Q: The target is the BAH domain of DNA (cytosine-5)-methyltransferase 3 from Arabidopsis thaliana: IKYSVGDFVYQIPNYLSKDRGKRRPVFKYGRNVGLRAFVVCQILDIVDLKEPKKGNTTSFEVKVRRFYRPDDVSAEEAYASDIQEVYYSEDTYILPPEAIKGKCEVMKKTDMPLCREYPILDHVYFCDRFYDSSNGCLKKLP

The starting nanobody, numbered sequentially along its chain, is: QVQLVESGGGLVQAGGSLRLSCAASGFTVSDYSMAWFRRAPGKEREFVAYIGWGSGSTEYTDSVKGRFTISRDHAKNTVSLQMNSLRPEDTAVYYCAKFTPSGGFIYLYWGQGTRVTVSA

Folding the sequences together gives this model.
């Protein structure tokens, strides 16, 4: 799988975390059961490491922006929100390539096909709100 | 640079079959999620079929399940929609779409479409 800047990816939970879950979210019935462990991120930059690795293998790291799920915010939000909604944030950090586990898609809500009649597409999410993780509140996208 | 060109549309009698093809250039189709949508006269575009990047998981709108099959061909860099047991309500312009990164969010990049007409 080839990754590029702008791709949305799944991150293994707790890879760089001191503590990822202070609260135990109550998942919405259905789709949240299998996805509670994975973090949605966007690749902002791919940075080559200059430090040598054994075998002269080029190493790289990935700068990402974290997106949050309703169950990351609160149990009330998890129940109230669409199972496919994720929240934009300003939280960015560096990951090694092994922390990334495949691609997903995040679309602006206004760009989603307006399709209540269609099945939920696995790995396709929409974003309509901003999560301020420092203050723990949701805001409109700027 | 990125282009999607649909082909294979035409006139067919109910119960017949057609195979639509979407030729992609400027990118490798297996690296992206791809979809087919359609627009019937006087209606908005609606989802038809989806194929995910990588593993190629597929999904279909209920009205076409069991009749339509989405696939892609790595060697030809194409996405196809095999349409069997066609019905008059399948009459529409069919569009190929690519889930496209833009530095911001993912957006759908559309082809020009190919017309399918199913007569009674």
């Amino acid at each position: 799988i080839k990754y590029s800047v702008g791709d949305f990816v799944y991150q293994i939970p707790n890879y760089l975390s001191k503590d990822r879950g202070k609260r135990r979210p109550v998942f919405k019935y259905g789709r949240n059961v299998g996805l509670r462990a994975f973090v949605v991120c966007q690749i902002l930059d791919i940075v080559d490491l200059k430090e040598p690795k054994k075998g002269n293998t080029t190493s790289f790291e990935v700068k990402v922006r974290r997106f949050y799920r309703p169950d990351d915010v609160s149990a009330e939000e998890a129940y109230a929100s669409d199972i496919q909604e994720v929240y934009y944030s300003e939280d960015t950090y560096i990951l090694p390539p092994e922390a990334i586990k495949g691609k997903c898609e995040v679309m602006k809500k206004t760009d989603m096909p307006l399709c209540r009649e269609y099945p939920i597409l696995d790995h396709v999410y929409f974003c309509d709100r901003f999560y301020d993780s420092s203050n723990g509140c949701l805001k409109k996208l700027p | 640079q990125v282009q999607l060109v649909e082909s294979g549309g035409g006139l067919v009698q109910a119960g017949g079959s057609l195979r639509l093809s979407c030729a992609a250039s400027g990118f490798t189709v297996s690296d992206y999620s791809m979809a087919w949508f359609r627009r019937a006269p006087g209606k908005e575009r609606e989802f038809v079929a989806y194929i995910g990047w990588g593993s190629g998981s597929t999904e279909y709108t209920d009205s076409v399940k069991g009749r339509f099959t989405i696939s892609r061909d790595h060697a030809k860099n194409t996405v196809s929609l095999q349409m069997n047991s066609l019905r008059p309500e399948d009459t529409a312009v069919y569009y190929c779409a690519k889930f496209t990164p833009s530095g911001g969010f993912i957006y759908l990049y559309w082809g020009q479409g190919t017309r399918v007409t199913v007569s009674a």

A: Every structure described here, and every gain, loss or neutral effect, is a computational estimate rather than a measurement.

Q: What do the binder substitutions F99Y and Y107K, both in CDR3, do?

A: The modelled interface improves slightly, and the pair becomes the baseline. Y99 keeps the phenylalanine's contacts with target E105, M107 and V124. Binder position 107 stays peripheral, grazing target D111 instead of M107. These contacts do not show which substitution helps.

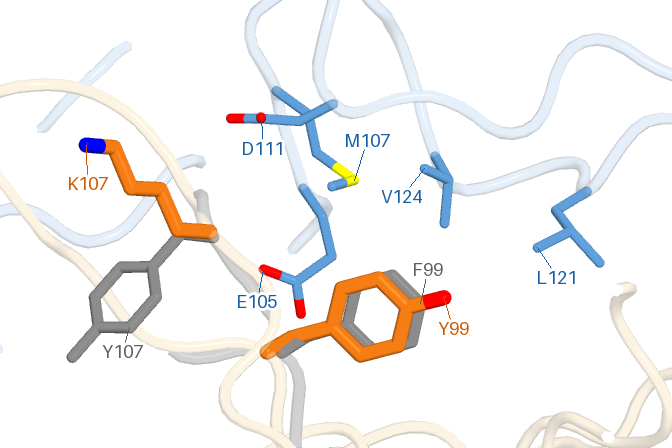
F99Y and Y107K beside target E105, M107, D111 and V124, with old side chains gray, new ones orange and target residues blue. The close-ups each come from a single predicted structure, whose polar contacts are dashed; the discussion ignores those that don't recur across predictions.

Q: What about I106T, also in CDR3?

A: The modelled interface improves, and T106 joins the baseline. Threonine gives up isoleucine's contact with target F8 but keeps the main-chain hydrogen bond to target V106. It adds hydrogen bonds to target E105 and the V106 backbone, so a small hydroxyl-bearing side chain seems to suit this strand. Nearby, binder Y99 gains a hydrogen bond to target Y118.

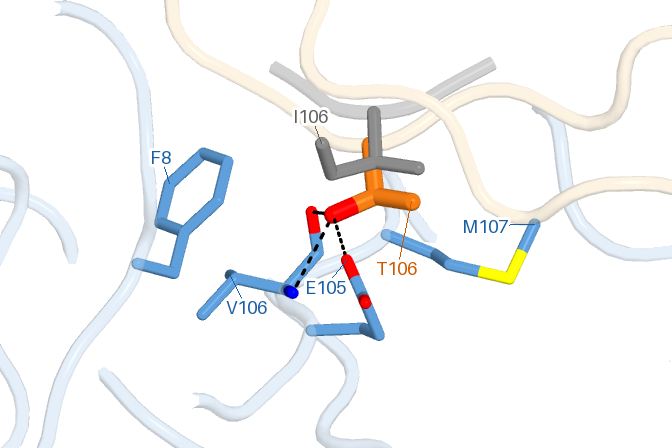
I106T with target F8, E105, V106 and M107.

Q: How does Y99V fare?

A: The modelled interface deteriorates sharply, so Y99 stays. Valine retains only the contact with target E105, losing M107, V124 and the hydrogen bond to Y118, and the binder shifts. Phenylalanine and tyrosine both span this patch, which suggests that it needs the reach of an aromatic ring.

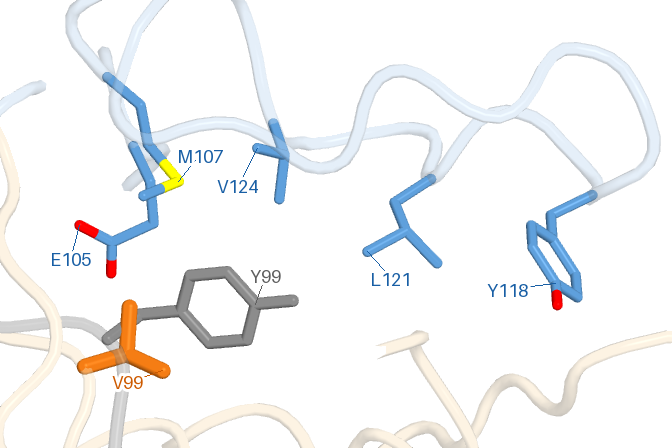
Y99V with target E105, M107, Y118 and V124.

Q: And E59V in CDR2 together with T106V?

A: The modelled interface deteriorates, and neither is kept. Binder V59 lies against target P119 and L121, as the glutamate does. At binder position 106, valine preserves the main-chain pairing and touches target F8, but loses threonine's additional hydrogen bonds. The missing hydroxyl is a plausible cause, though this trial does not isolate it.

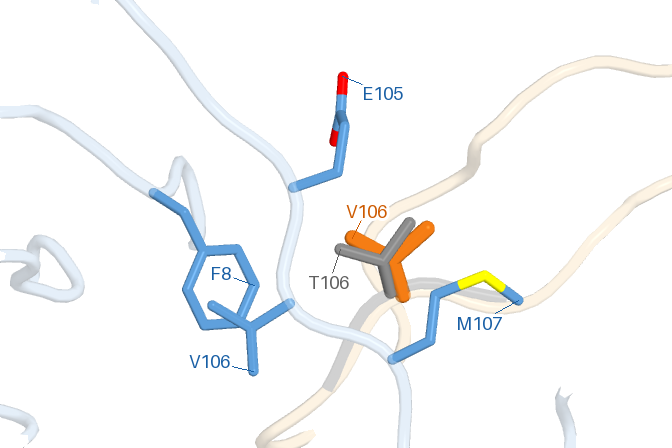
T106V with target F8, E105, V106 and M107.

Q: What happens with G103H and F105L in CDR3?

A: There is a large deterioration in the modelled interface, and the baseline stands. Binder G103 hydrogen-bonds through its backbone to target Q42, which histidine only brushes. Binder F105 rests against target Y88, K108, C127 and L141; leucine trades Y88 and L141 for V106 and M107, and the binder moves. Either substitution could be responsible.

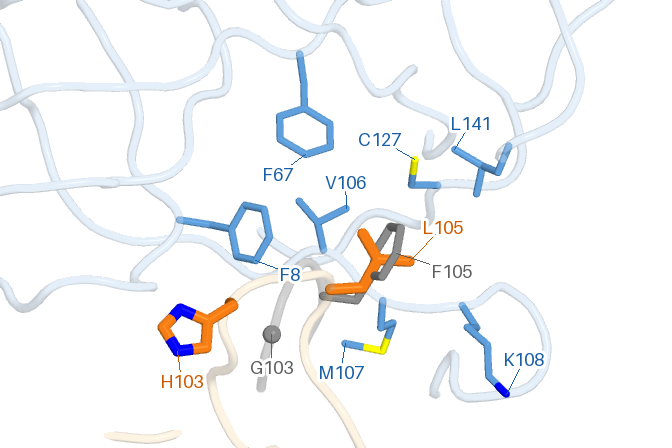
G103H and F105L with target V106, M107, K108, C127 and L141.

Q: What comes of pairing S57Y in CDR2 with T106Y?

A: The modelled interface deteriorates severely, and both are dropped. In the baseline, binder S57 hardly reaches target D122, while T106 is hydrogen-bonded to the target strand. The variant cannot be placed reliably, so its contacts are unknown. Tyrosine may be too bulky for threonine's place, but S57Y could also contribute.

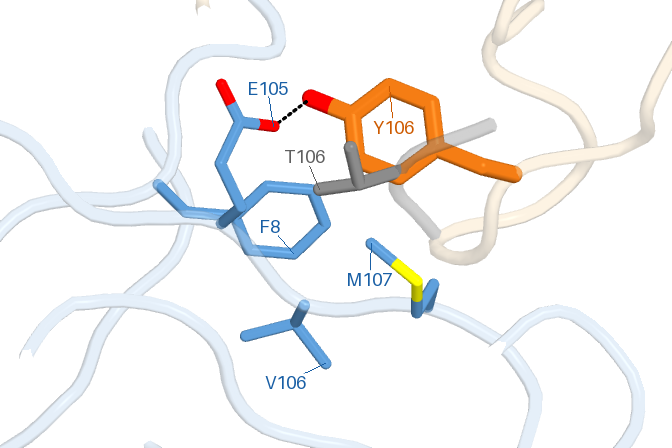
T106Y with target F8, E105, V106 and M107.

Q: How about S33N in CDR1 with G104Y in CDR3?

A: The modelled interface is essentially unchanged, and the baseline stays. Binder N33 settles against target E105, and binder Y104 against target Y88, both of which the smaller residues only skim. Closer contact brings no evident net benefit here.

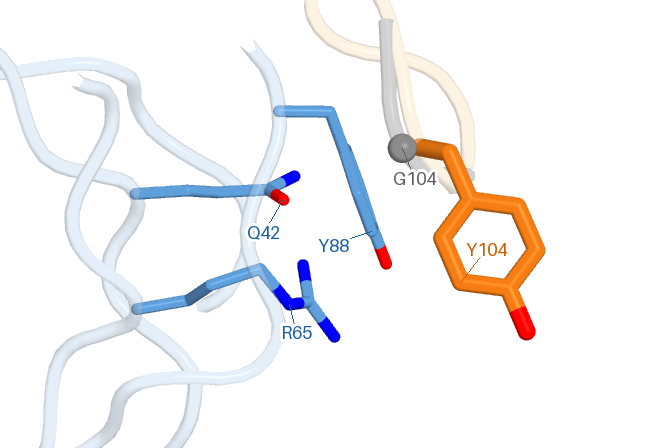
G104Y with target Q42, R65 and Y88.

Q: What do F105I and T106N do together?

A: They make the modelled interface deteriorate greatly, and neither carries forward. No dependable binding arrangement emerges to compare with the baseline. Isoleucine removes the ring that meets target Y88 and L141, while asparagine, though polar, may not reproduce threonine's hydrogen-bond geometry. Their effects cannot be separated.

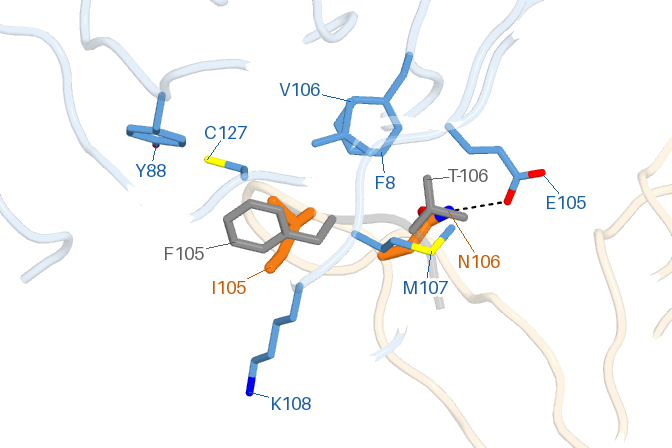
F105I and T106N with target Y88, E105, V106, K108 and C127.

Q: And W53E, alone in CDR2?

A: The modelled interface deteriorates slightly, so W53 remains. Tryptophan covers target I1, G102 and K103 and hydrogen-bonds to the K103 backbone. Glutamate keeps only the packing against K103 and brings a negative charge near target E105. Lost coverage and repulsion probably both count against it, perhaps cushioned by a new salt bridge between binder K107 and target D111.

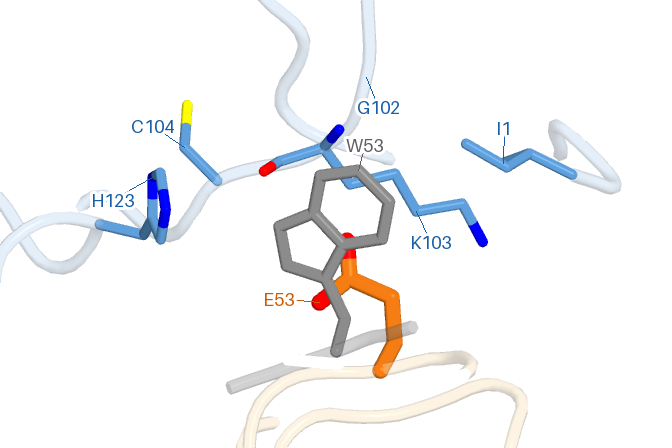
W53E with target I1, G102 and K103.

Q: What if T106V is combined with L108W in CDR3?

A: The modelled interface deteriorates markedly, and the pair is discarded. Valine again lacks threonine's extra hydrogen bonds. Binder L108 touches target M107 and P113; tryptophan keeps P113, loses M107 and hydrogen-bonds to target Y118, while binder Y99 loses its own bond there. The setback exceeds that of the earlier T106V trial, hinting that tryptophan adds a cost, although it is not tested alone.

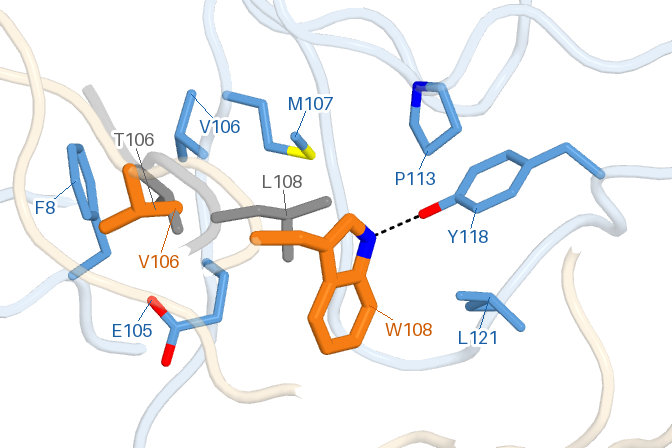
T106V and L108W with target E105, V106, M107, P113 and Y118.

Q: How do G104L and F105Y turn out?

A: The modelled interface probably deteriorates, and the baseline is retained. Binder L104 makes firmer contact with target Y88 than glycine does. Binder Y105 meets target M107 and K108 but loses Y88, C127 and L141. An added hydroxyl may sit poorly in that largely nonpolar patch, or the neighbouring leucine may displace the ring.

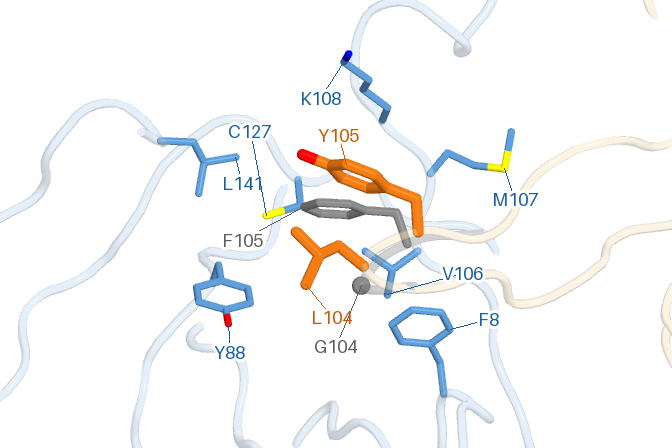
G104L and F105Y with target Y88, M107, K108, C127 and L141.

Q: What about G52R in CDR2 with G104P?

A: A slight improvement in the modelled interface makes this the new baseline. Binder G52 has no consistent target contact, whereas arginine reaches target H123 and hydrogen-bonds to the backbone of target K103. Proline, like glycine, only grazes the target around Q42, R65 and Y88. The arginine's reach or a stiffer CDR3 could explain the gain.

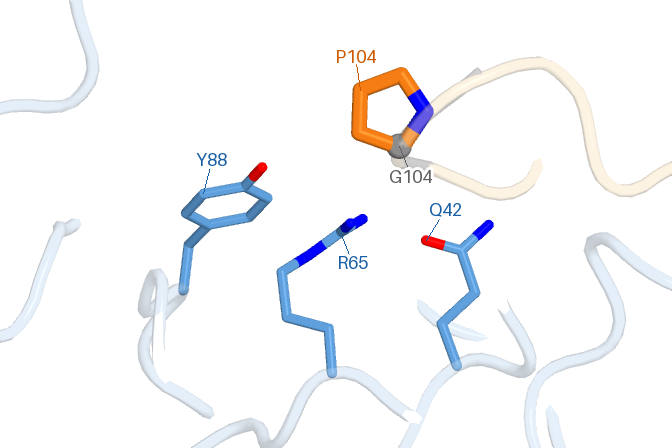
G104P with target Q42, R65 and Y88.

Q: What does G103L do on that baseline?

A: The modelled interface holds about level, and G103 is kept. Leucine replaces the backbone hydrogen bond to target Q42 with packing against target V5, G6 and Q42. Elsewhere, some contacts form and others lapse, including that of binder P101 with target F8, so the changes appear to cancel.

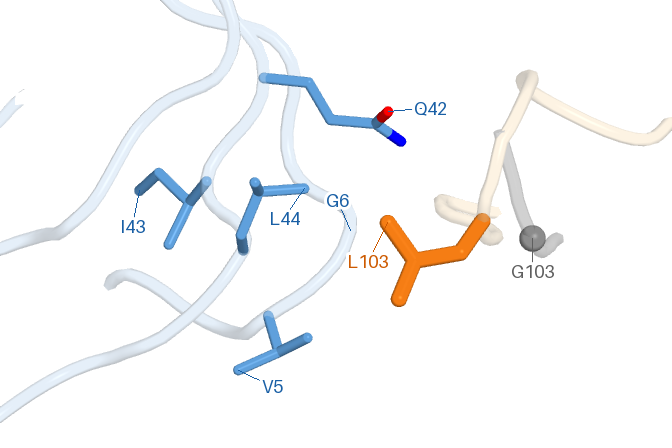
G103L with target V5, G6 and Q42.

Q: And W53F with P101E in CDR3?

A: The modelled interface deteriorates steeply, and neither is adopted. Binder F53 still touches target K103 but loses I1, G102 and tryptophan's hydrogen bond. Binder P101 lies on target G6 and F8; glutamate loses F8 and sits near the like-charged target D7. Since W53E loses similar contacts at little cost, P101E is the likelier cause, though that remains an inference.

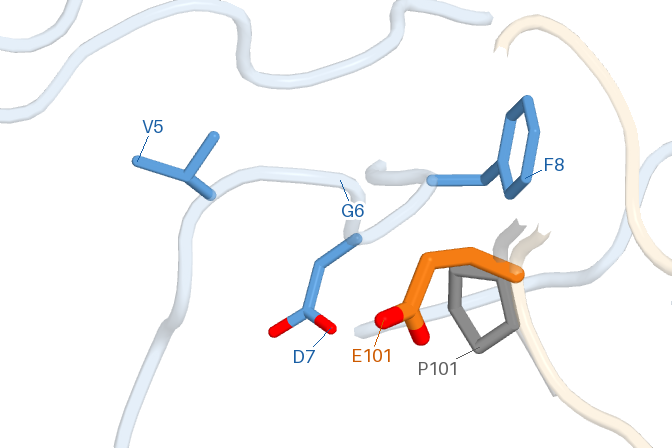
P101E with target G6, D7 and F8.

Q: Which design is best overall?

A: It carries G52R, F99Y, G104P, I106T and Y107K. Its modelled interface improves greatly over the start and is predicted with confidence. Its sequence is: QVQLVESGGGLVQAGGSLRLSCAASGFTVSDYSMAWFRRAPGKEREFVAYIRWGSGSTEYTDSVKGRFTISRDHAKNTVSLQMNSLRPEDTAVYYCAKYTPSGPFTKLYWGQGTRVTVSA

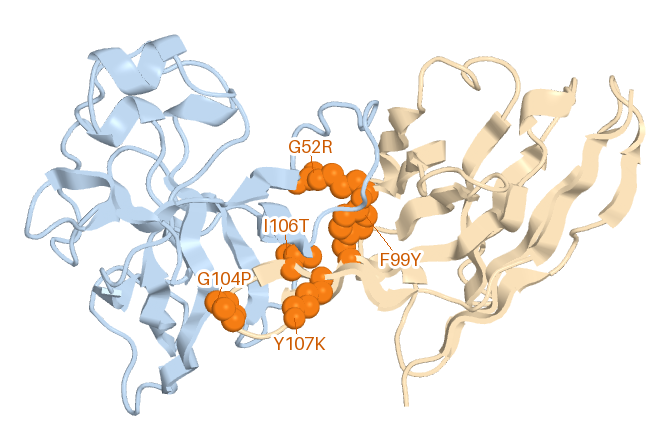
The whole final complex, with the target pale blue, the binder pale orange and side chains that differ from the start as orange spheres.

Q: What does this target want from a binder?

A: The predictions favor a CDR3 that pairs with the target strand from E105 to M107. The clearest preferences are threonine at binder position 106, adding hydrogen bonds to that pairing, and an aromatic ring at 99, spanning target E105, M107 and V124. Paired trials also support keeping the binder's nonpolar P101, F105 and L108, though less directly.

In CDR2, they favor W53, and possibly R52, both bonding to the backbone of target K103. Binder F37, F47 and Y50 add aromatic contacts around target P113, L121 and V124, but are untested. Binder positions 103 and 104 appear to tolerate some larger side chains.

The predictions argue against shrinking binder position 99 to valine or replacing T106 or F105, and they caution against placing acidic side chains beside target D7 or E105.